The target is a MazG-like family protein from Vibrio.

Target sequence: MSEVIELNMANCKMARARAEIHMKSGVTDSLIAEMVSQDFKWGADRNLDPLYWNAILGEEVGEVSKAILENDPNLRNELIQVAAVAMQWVECIDRNSKGAA

Starting binder sequence: MAGVVLRMIRYAPFISDEQLENLIKLYVENGGGAEAFKKDLQEAWKKYFKENPDMSEEQVEIMEDVQEAFEIAFEKVFGEEPPELPKKKPKQ

A model of the two together, with the target as the first chain:
């Protein structure tokens, strides 16, 4: 086994150790996967008007309410979608404030 | 789609290696291929370093670990040699 292979294995272990601190639940895995999925659907780094962000968020919250009323096991996924939209909206705010700051 | 790959880079420290593989597979499911991903990955890393010009030694170390995770995931998904990725020196 070459030194290069052993070094690469050690580096992968370090990356995993750091990711484990941030990945004690599958929540961040689910959230980032949903955000990437939405990038493919709607494009990455979208600059939407706050009214459109809020309309999208409201729709996702409505799906949460529906899942609760219907006792739908998909509730977790609807909440992940709410979180993904909220994160993207905050990213939009921060991106557009960089030139102002 | 360098913008989608850039999101993977920004958040890679917070996801598992398995999820990184799955995100690359999702890229493929959305019409991407190995050659397209190589170009998008190289472009996304250049953009990331432009966005983060003053990285500390710790930040550089974390992102070097992320680059290695991408290289391993690339080889697992595509069965090909990963591209050479841009490097960053830490600000002292």
């Amino acid at each position: 086994m070459s030194e290069v292979i052993e070094l690469n294995m050690a580096n992968c272990k370090m990356a995993r150790a750091r990711a484990e601190i941030h990945m004690k639940s599958g929540v961040t895995d689910s959230l980032i996967a949903e955000m990437v999925s939405q990038d493919f659907k709607w494009g990455a780094d979208r600059n939407l008007d706050p009214l459109y962000w809020n309309a999208i968020l409201g729709e996702e919250v409505g799906e949460v309410s529906k899942a609760i009323l219907e006792n739908d096991p998909n509730l977790r996924n609807e909440l992940i979608q709410v979180a993904a939209v909220a994160m993207q909206w905050v990213e939009c705010i921060d991106r557009n404030s960089k030139g102002a700051a | 789609m360098a913008g989608v790959v850039l999101r993977m880079i920004r958040y890679a420290p917070f996801i598992s290696d398995e999820q990184l593989e799955n995100l690359i597979k999702l890229y493929v499911e959305n019409g991407g291929g190995a050659e397209a991903f190589k170009k998008d990955l190289q472009e996304a890393w250049k953009k990331y370093f432009k966005e983060n010009p003053d990285m500390s030694e710790e930040q550089v170390e974390i992102m070097e670990d992320v680059q290695e995770a991408f290289e391993i995931a690339f080889e697992k998904v595509f069965g090909e040699e990963p591209p050479e990725l841009p490097k960053k020196k830490p600000k002292q």

All structures and binding effects described here are computed predictions, not experimental measurements.

Round 1 changes L to Y at position 23, in the binder's second helix, where leucine rests against target A33 and V36. The calculation disfavors the substitution, and the starting design remains the running best. No reliable binding arrangement emerges, so the reason is uncertain, but a tyrosine ring may be too bulky for this spot.

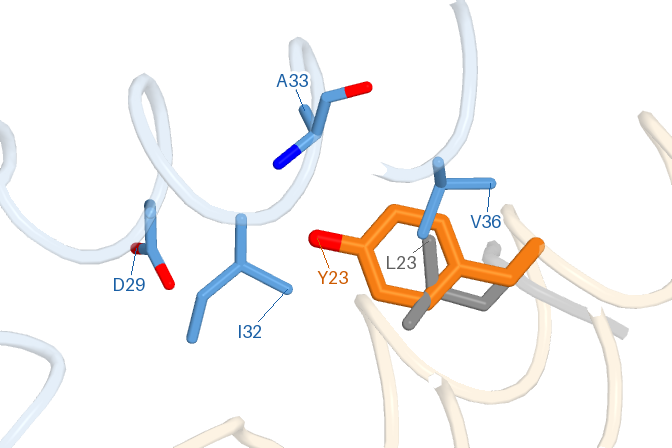
L to Y at position 23, with the old side chain in gray, the new one in orange, and target D29, I32, A33 and V36 in blue. Here and below, any dashes link polar atoms that lie close in one sampled model; the text counts only contacts that most of the models share.

Round 2 changes D to N at position 65, in the binder's fourth helix, where aspartate has no consistent contact with the target. The calculation is essentially indifferent, and aspartate stays. Asparagine finds no steady partner either, which may explain why removing the charge matters little here.

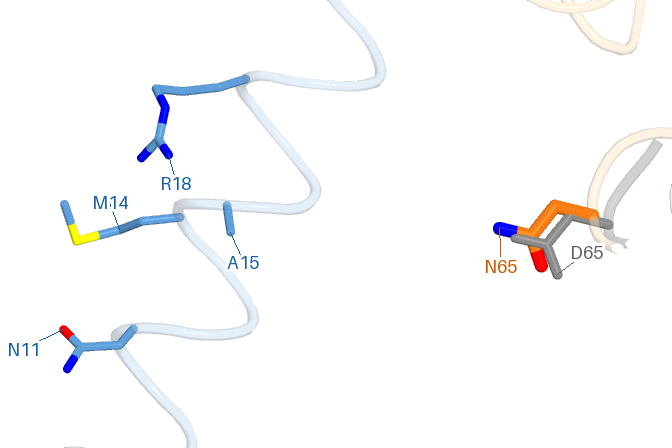
D to N at position 65, shown with target N11, M14, A15 and R18.

Round 3 changes R to Y at position 7, in the first helix. This arginine lies along target M35, V36 and D39 and forms salt bridges with target D39 and E91. The substitution is strongly disfavored and is dropped. The variant cannot be placed with confidence; plausibly, a neutral, rigid ring cannot replace a flexible, positive side chain between acidic groups.

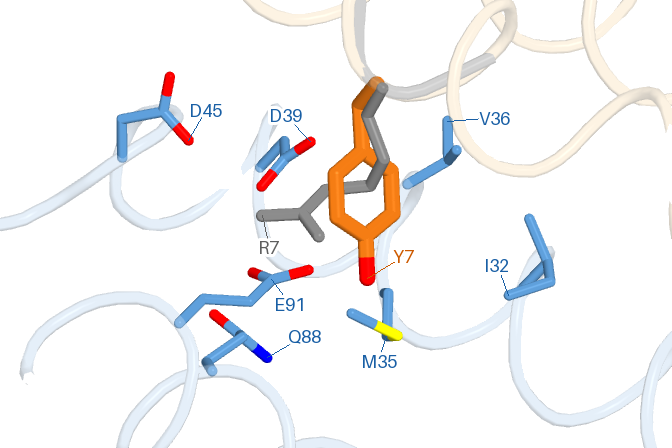
R to Y at position 7, overlaid on the earlier pose, with target M35, V36, D39 and E91.

Round 4 changes V to P at position 4, near the start of the first helix, where valine touches target D39 and F40. The calculation favors proline, and this design becomes the running best. Proline touches the same residues, so the contacts do not explain the gain. Its ring restricts the backbone and is often tolerated in a helix's first turn, so it may steady this end of the binder.

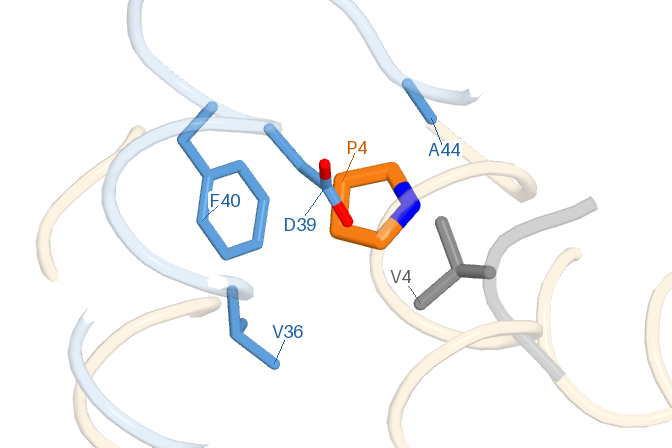
V to P at position 4, beside target V36, D39, F40 and A44.

Round 5 changes N to I at position 30, a second-helix site in contact with target F40. The result is disfavored, and asparagine is kept. Isoleucine touches target M14 as well as F40, and the binder shifts: its Q19 gains a hydrogen bond to target S25, and its N22 meets target I21. The added contacts may come at the price of a poorer overall fit.

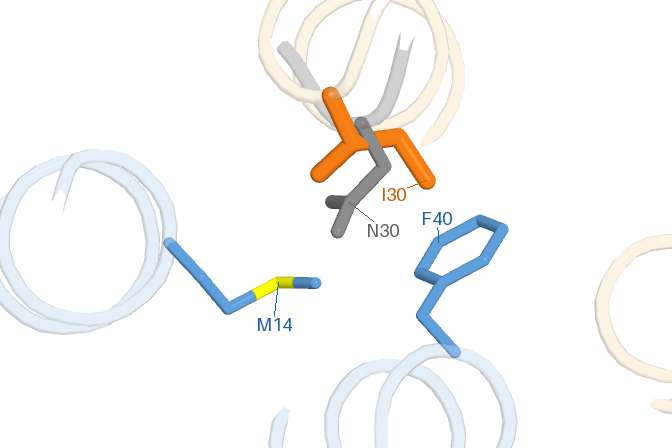
N to I at position 30, with the old binder overlaid on the new pose, near target M14 and F40.

Round 6 changes P to D at position 4, where proline sits against target D39 and F40. The calculation strongly disfavors aspartate, so proline stays. There is no dependable pose to inspect, but a negative charge beside target D39 would be expected to cause repulsion.

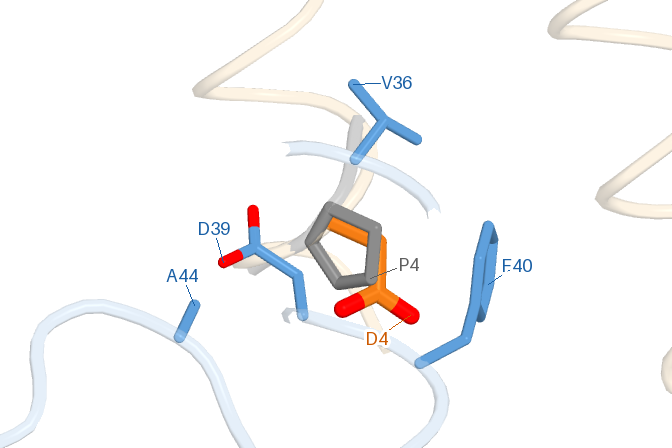
P to D at position 4, overlaid on the earlier pose, with target D39 and F40.

Round 7 changes P to M at position 4, again replacing the proline next to target D39 and F40. This too is strongly disfavored and is not kept. The binder's placement is uncertain. Methionine is uncharged, so repulsion cannot be the whole story at this site, and proline's compactness or rigidity probably matters.

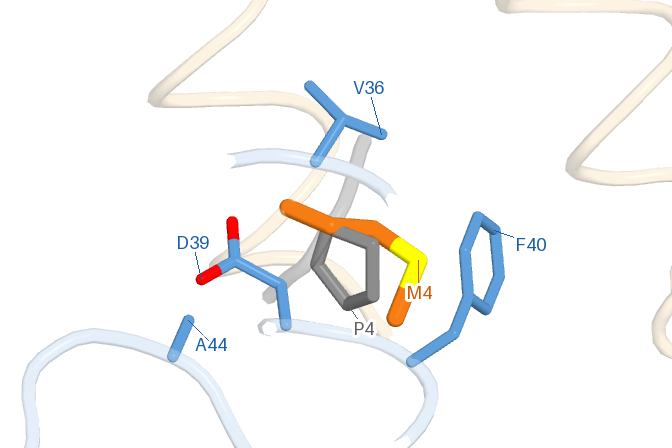
P to M at position 4, near target V36, D39, F40 and A44.

Round 8 changes Y to M at position 27, where the second-helix tyrosine leans on target F40. The variant is disfavored by a wide margin, and tyrosine remains. Methionine still reaches that phenylalanine, but binder M8 loses target V36 and binder L26 loses target S37. The aromatic ring may therefore brace the surrounding interface.

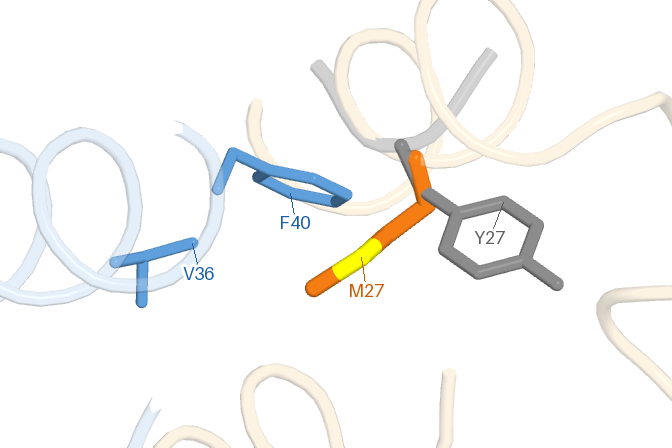
Y to M at position 27, with the old binder overlaid on the new pose, beside target V36 and F40.

Round 9 changes Y to L at position 11, in the first helix. Tyrosine contacts target I32 and M87 and hydrogen bonds to target E91. Leucine is strongly disfavored and is set aside. It retains only the I32 contact, and the pose moves. Binder L23 and L26 pick up target I32 and V36, respectively, while binder I15 loses target I32 and binder S16 loses its hydrogen bonds to target D29. Tyrosine likely suits the site by combining a broad nonpolar face with a polar tip.

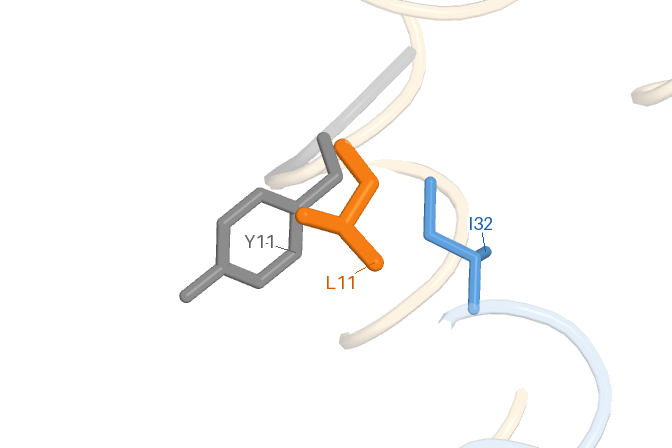
Y to L at position 11, with the old binder overlaid on the new pose, next to target I32.

Round 10 changes L to G at position 23, where leucine meets target A33 and V36. The calculation disfavors glycine, leaving the running best unchanged. Glycine makes no lasting target contact. Binder M8 loses target V36, and binder Q19 trades its hydrogen bond to the backbone of target D29 for contact with target A33. Glycine probably leaves a gap, and its flexibility may also weaken the helix.

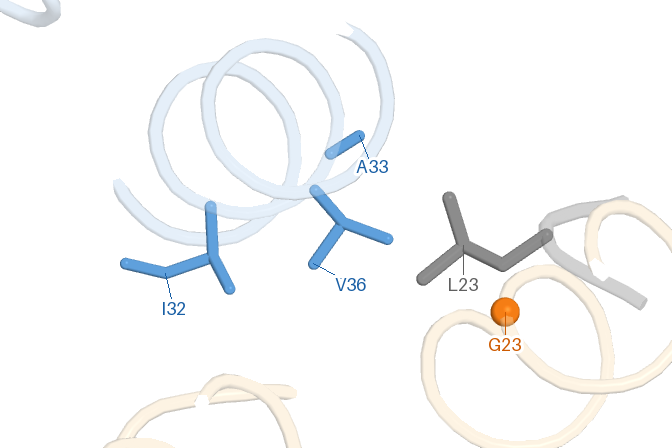
L to G at position 23, facing target I32, A33 and V36.

Round 11 changes R to M at position 7, whose arginine touches target M35, V36 and D39 and pairs with the charges of D39 and E91. The substitution is strongly disfavored, and arginine stays. Methionine preserves the packing but forms no salt bridges. Because the other contacts survive, this comparison suggests that charge pairing is central to arginine's contribution.

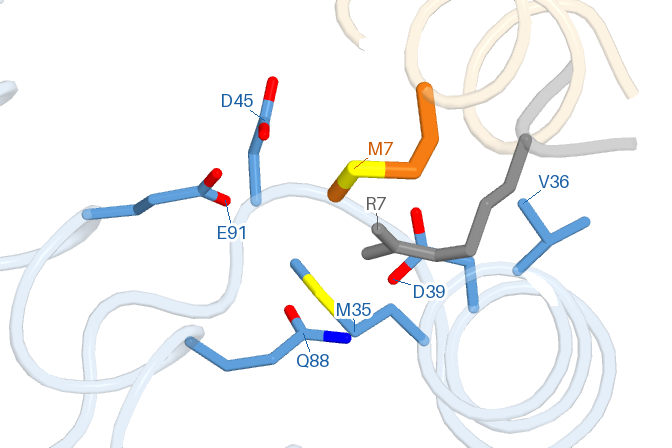
R to M at position 7, among target M35, V36, D39 and E91.

Round 12 changes R to V at position 7, replacing the same arginine that bridges target D39 and E91. Valine is also heavily disfavored and is discarded. The calculation yields no trustworthy arrangement. A short, branched, neutral side chain presumably lacks both the reach and the charge for this site.

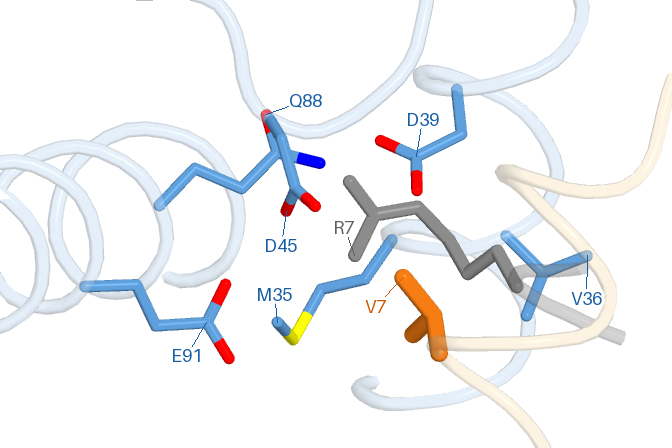
R to V at position 7, with target M35, V36, D39 and E91.

Round 13 changes S to Y at position 16, in the loop between the first two helices. Serine hydrogen bonds to target D29 through both its side chain and its backbone. Tyrosine is favored by the calculation and joins P4 in the running best. The serine side-chain bond is gone, but the backbone bond remains. Tyrosine lies against target K24, S25 and D29 and hydrogen bonds to the backbone of K24, while binder F14 gains contact with target M23. The larger side chain seems to extend the interface onto a target loop.

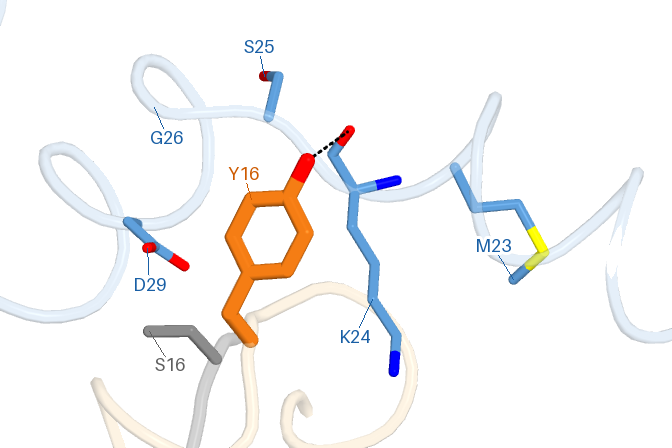
S to Y at position 16, alongside target M23, K24, S25, G26 and D29.

Round 14 changes Y to R at position 11, where tyrosine touches target I32 and M87 and bonds to target E91. The calculation strongly disfavors arginine, so tyrosine is retained. Arginine keeps I32 and forms a salt bridge with E91, but misses M87. Hydrogen bonds from binder F14 to target T28 and from binder Y16 to target K24 also disappear. A complementary charge apparently cannot make up for the ring's fit.

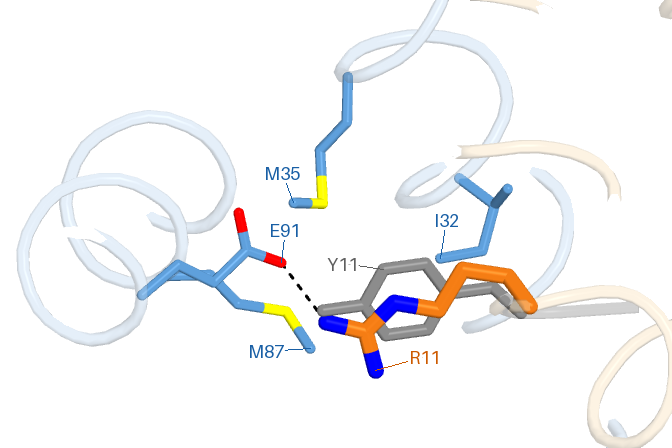
Y to R at position 11, near target I32, M35, M87 and E91.

Round 15 changes M to Y at position 8, where the first-helix methionine touches target V36. The variant is sharply disfavored and is not carried forward. Tyrosine reaches target I32 as well as V36, and the backbone of binder I15 gains a hydrogen bond to target K24. However, binder Y16 and Q19 lose their bonds to the target backbone, and binder L23 leaves target A33. The ring may crowd its neighbors out of position.

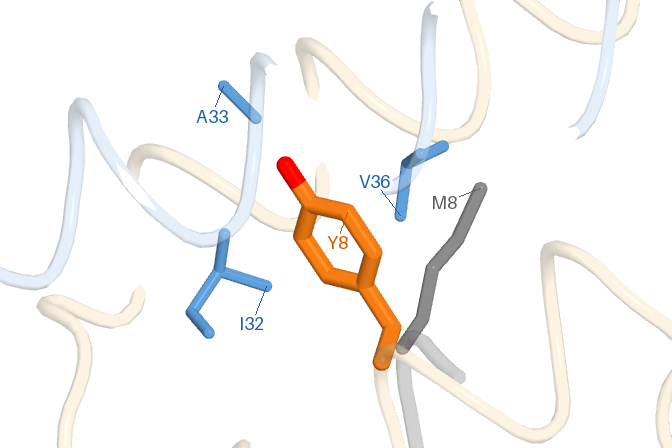
M to Y at position 8, beside target I32, A33 and V36.

Round 16 changes Q to V at position 19, in the second helix, where glutamine touches target D29 and hydrogen bonds to its backbone. Valine is disfavored, and glutamine stays. Valine still touches D29, but its side chain cannot form a hydrogen bond. Binder I15 loses contact with target D29, and binder F14 and Y16 lose their bonds to target T28 and K24, respectively. Glutamine probably helps hold the adjoining binder loop in place.

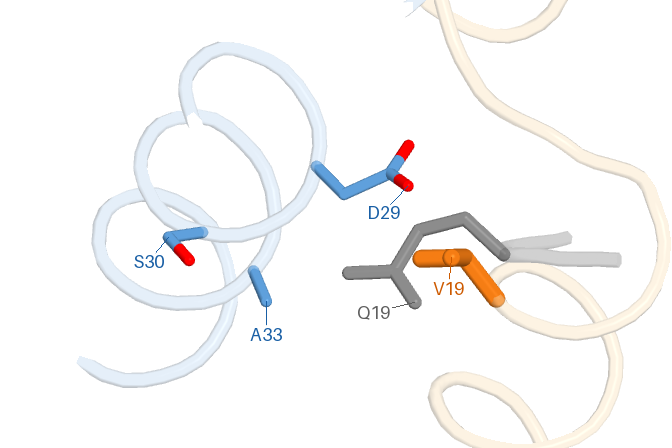
Q to V at position 19, next to target D29, S30 and A33.

Round 17 changes L to M at position 26, where the second-helix leucine rests on target V36, S37 and F40. The calculation favors methionine, which enters the running best alongside P4 and Y16. It touches the same target residues. Elsewhere, the backbone of binder I15 gains a hydrogen bond to target K24, while binder Y16 stops packing against target D29. The contacts offer no clear explanation, though an unbranched, flexible chain may follow this surface more comfortably.

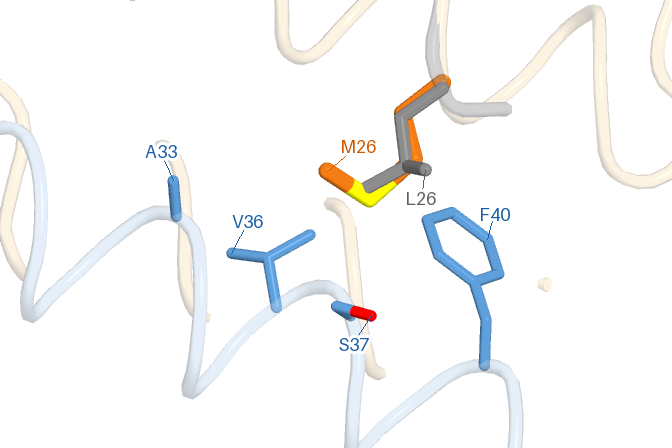
L to M at position 26, with target A33, V36, S37 and F40.

Round 18 changes P to R at position 4, where proline contacts target D39 and F40. Arginine is disfavored, and proline remains. Arginine keeps both contacts and adds a hydrogen bond to the D39 backbone. Binder Q19 gains a bond to target D29 and touches target A33, while binder Y16 regains packing with target D29 but loses its bond to target K24. Positive charge may be tolerable beside the target's aspartate, yet it apparently does not repay the loss of proline's compact, rigid shape.

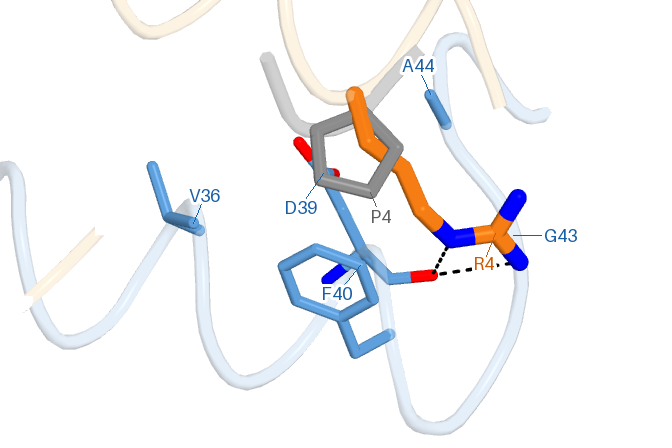
P to R at position 4, near target V36, D39, F40, G43 and A44.

Round 19 changes L to G at position 23, now in a binder carrying Y16 and M26, with leucine still against target A33 and V36. The calculation strongly disfavors the substitution, and leucine is kept. Glycine only grazes target F40, and binder Y16 and Q19 lose their hydrogen bonds to the backbones of target K24 and D29. As in round 10, removing this side chain seems to loosen contacts beyond its own site.

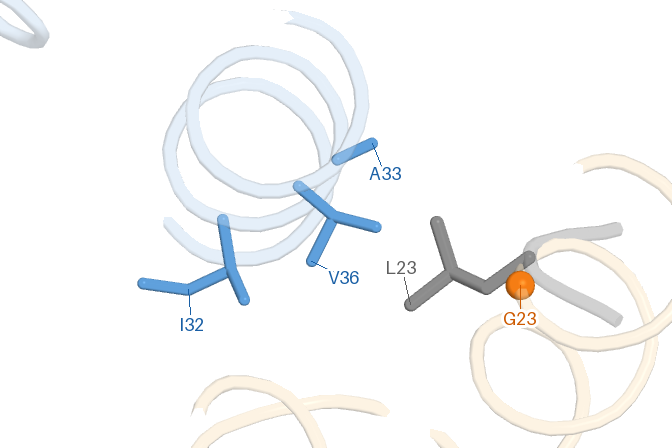
L to G at position 23, shown with target I32, A33 and V36.

The best design overall comes from round 17 and combines V to P at position 4, S to Y at position 16 and L to M at position 26. The calculation strongly favors it over the start and predicts its interface with confidence.

Final binder sequence: MAGPVLRMIRYAPFIYDEQLENLIKMYVENGGGAEAFKKDLQEAWKKYFKENPDMSEEQVEIMEDVQEAFEIAFEKVFGEEPPELPKKKPKQ

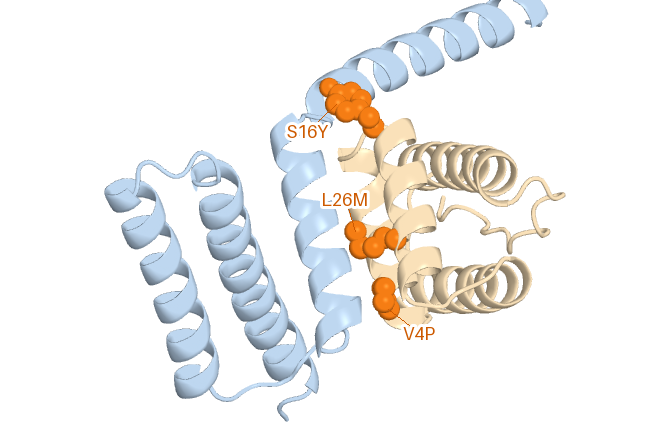
The final complex, with the target in pale blue, the binder in pale orange and the substituted side chains P4, Y16 and M26 as orange spheres.

Against this target, the predictions favor a binder that covers the nonpolar stretch formed by target I32, A33, V36 and F40 and satisfies the polar groups around it. In the binder's first helix, that means a compact, rigid proline at position 4, a long, positive arginine at 7 for target D39 and E91, a flexible methionine at 8, and a tyrosine at 11 that supplies both a ring and a hydrogen bond. In the second helix, the preferred nonpolar face has leucine at 23, methionine at 26 and an aromatic ring at 27, with asparagine preferred to isoleucine at 30. Tyrosine at 16 and glutamine at 19 provide hydrogen bonds to the target backbone at K24 and D29.

The final model also pairs binder R10 with target D45, and binder E61 and D65 with target R16, although D65 lies near the like charge of target E20. No round isolates the value of these salt bridges.

The predictions argue against replacing proline at 4, removing the charge at 7, giving up the ring at 11 or 27, losing the hydrogen bond at 19, placing a bulky ring at 8 or 23, or leaving 23 without a side chain. They also caution against adding contacts for their own sake, since several variants gain new ones and are still disfavored.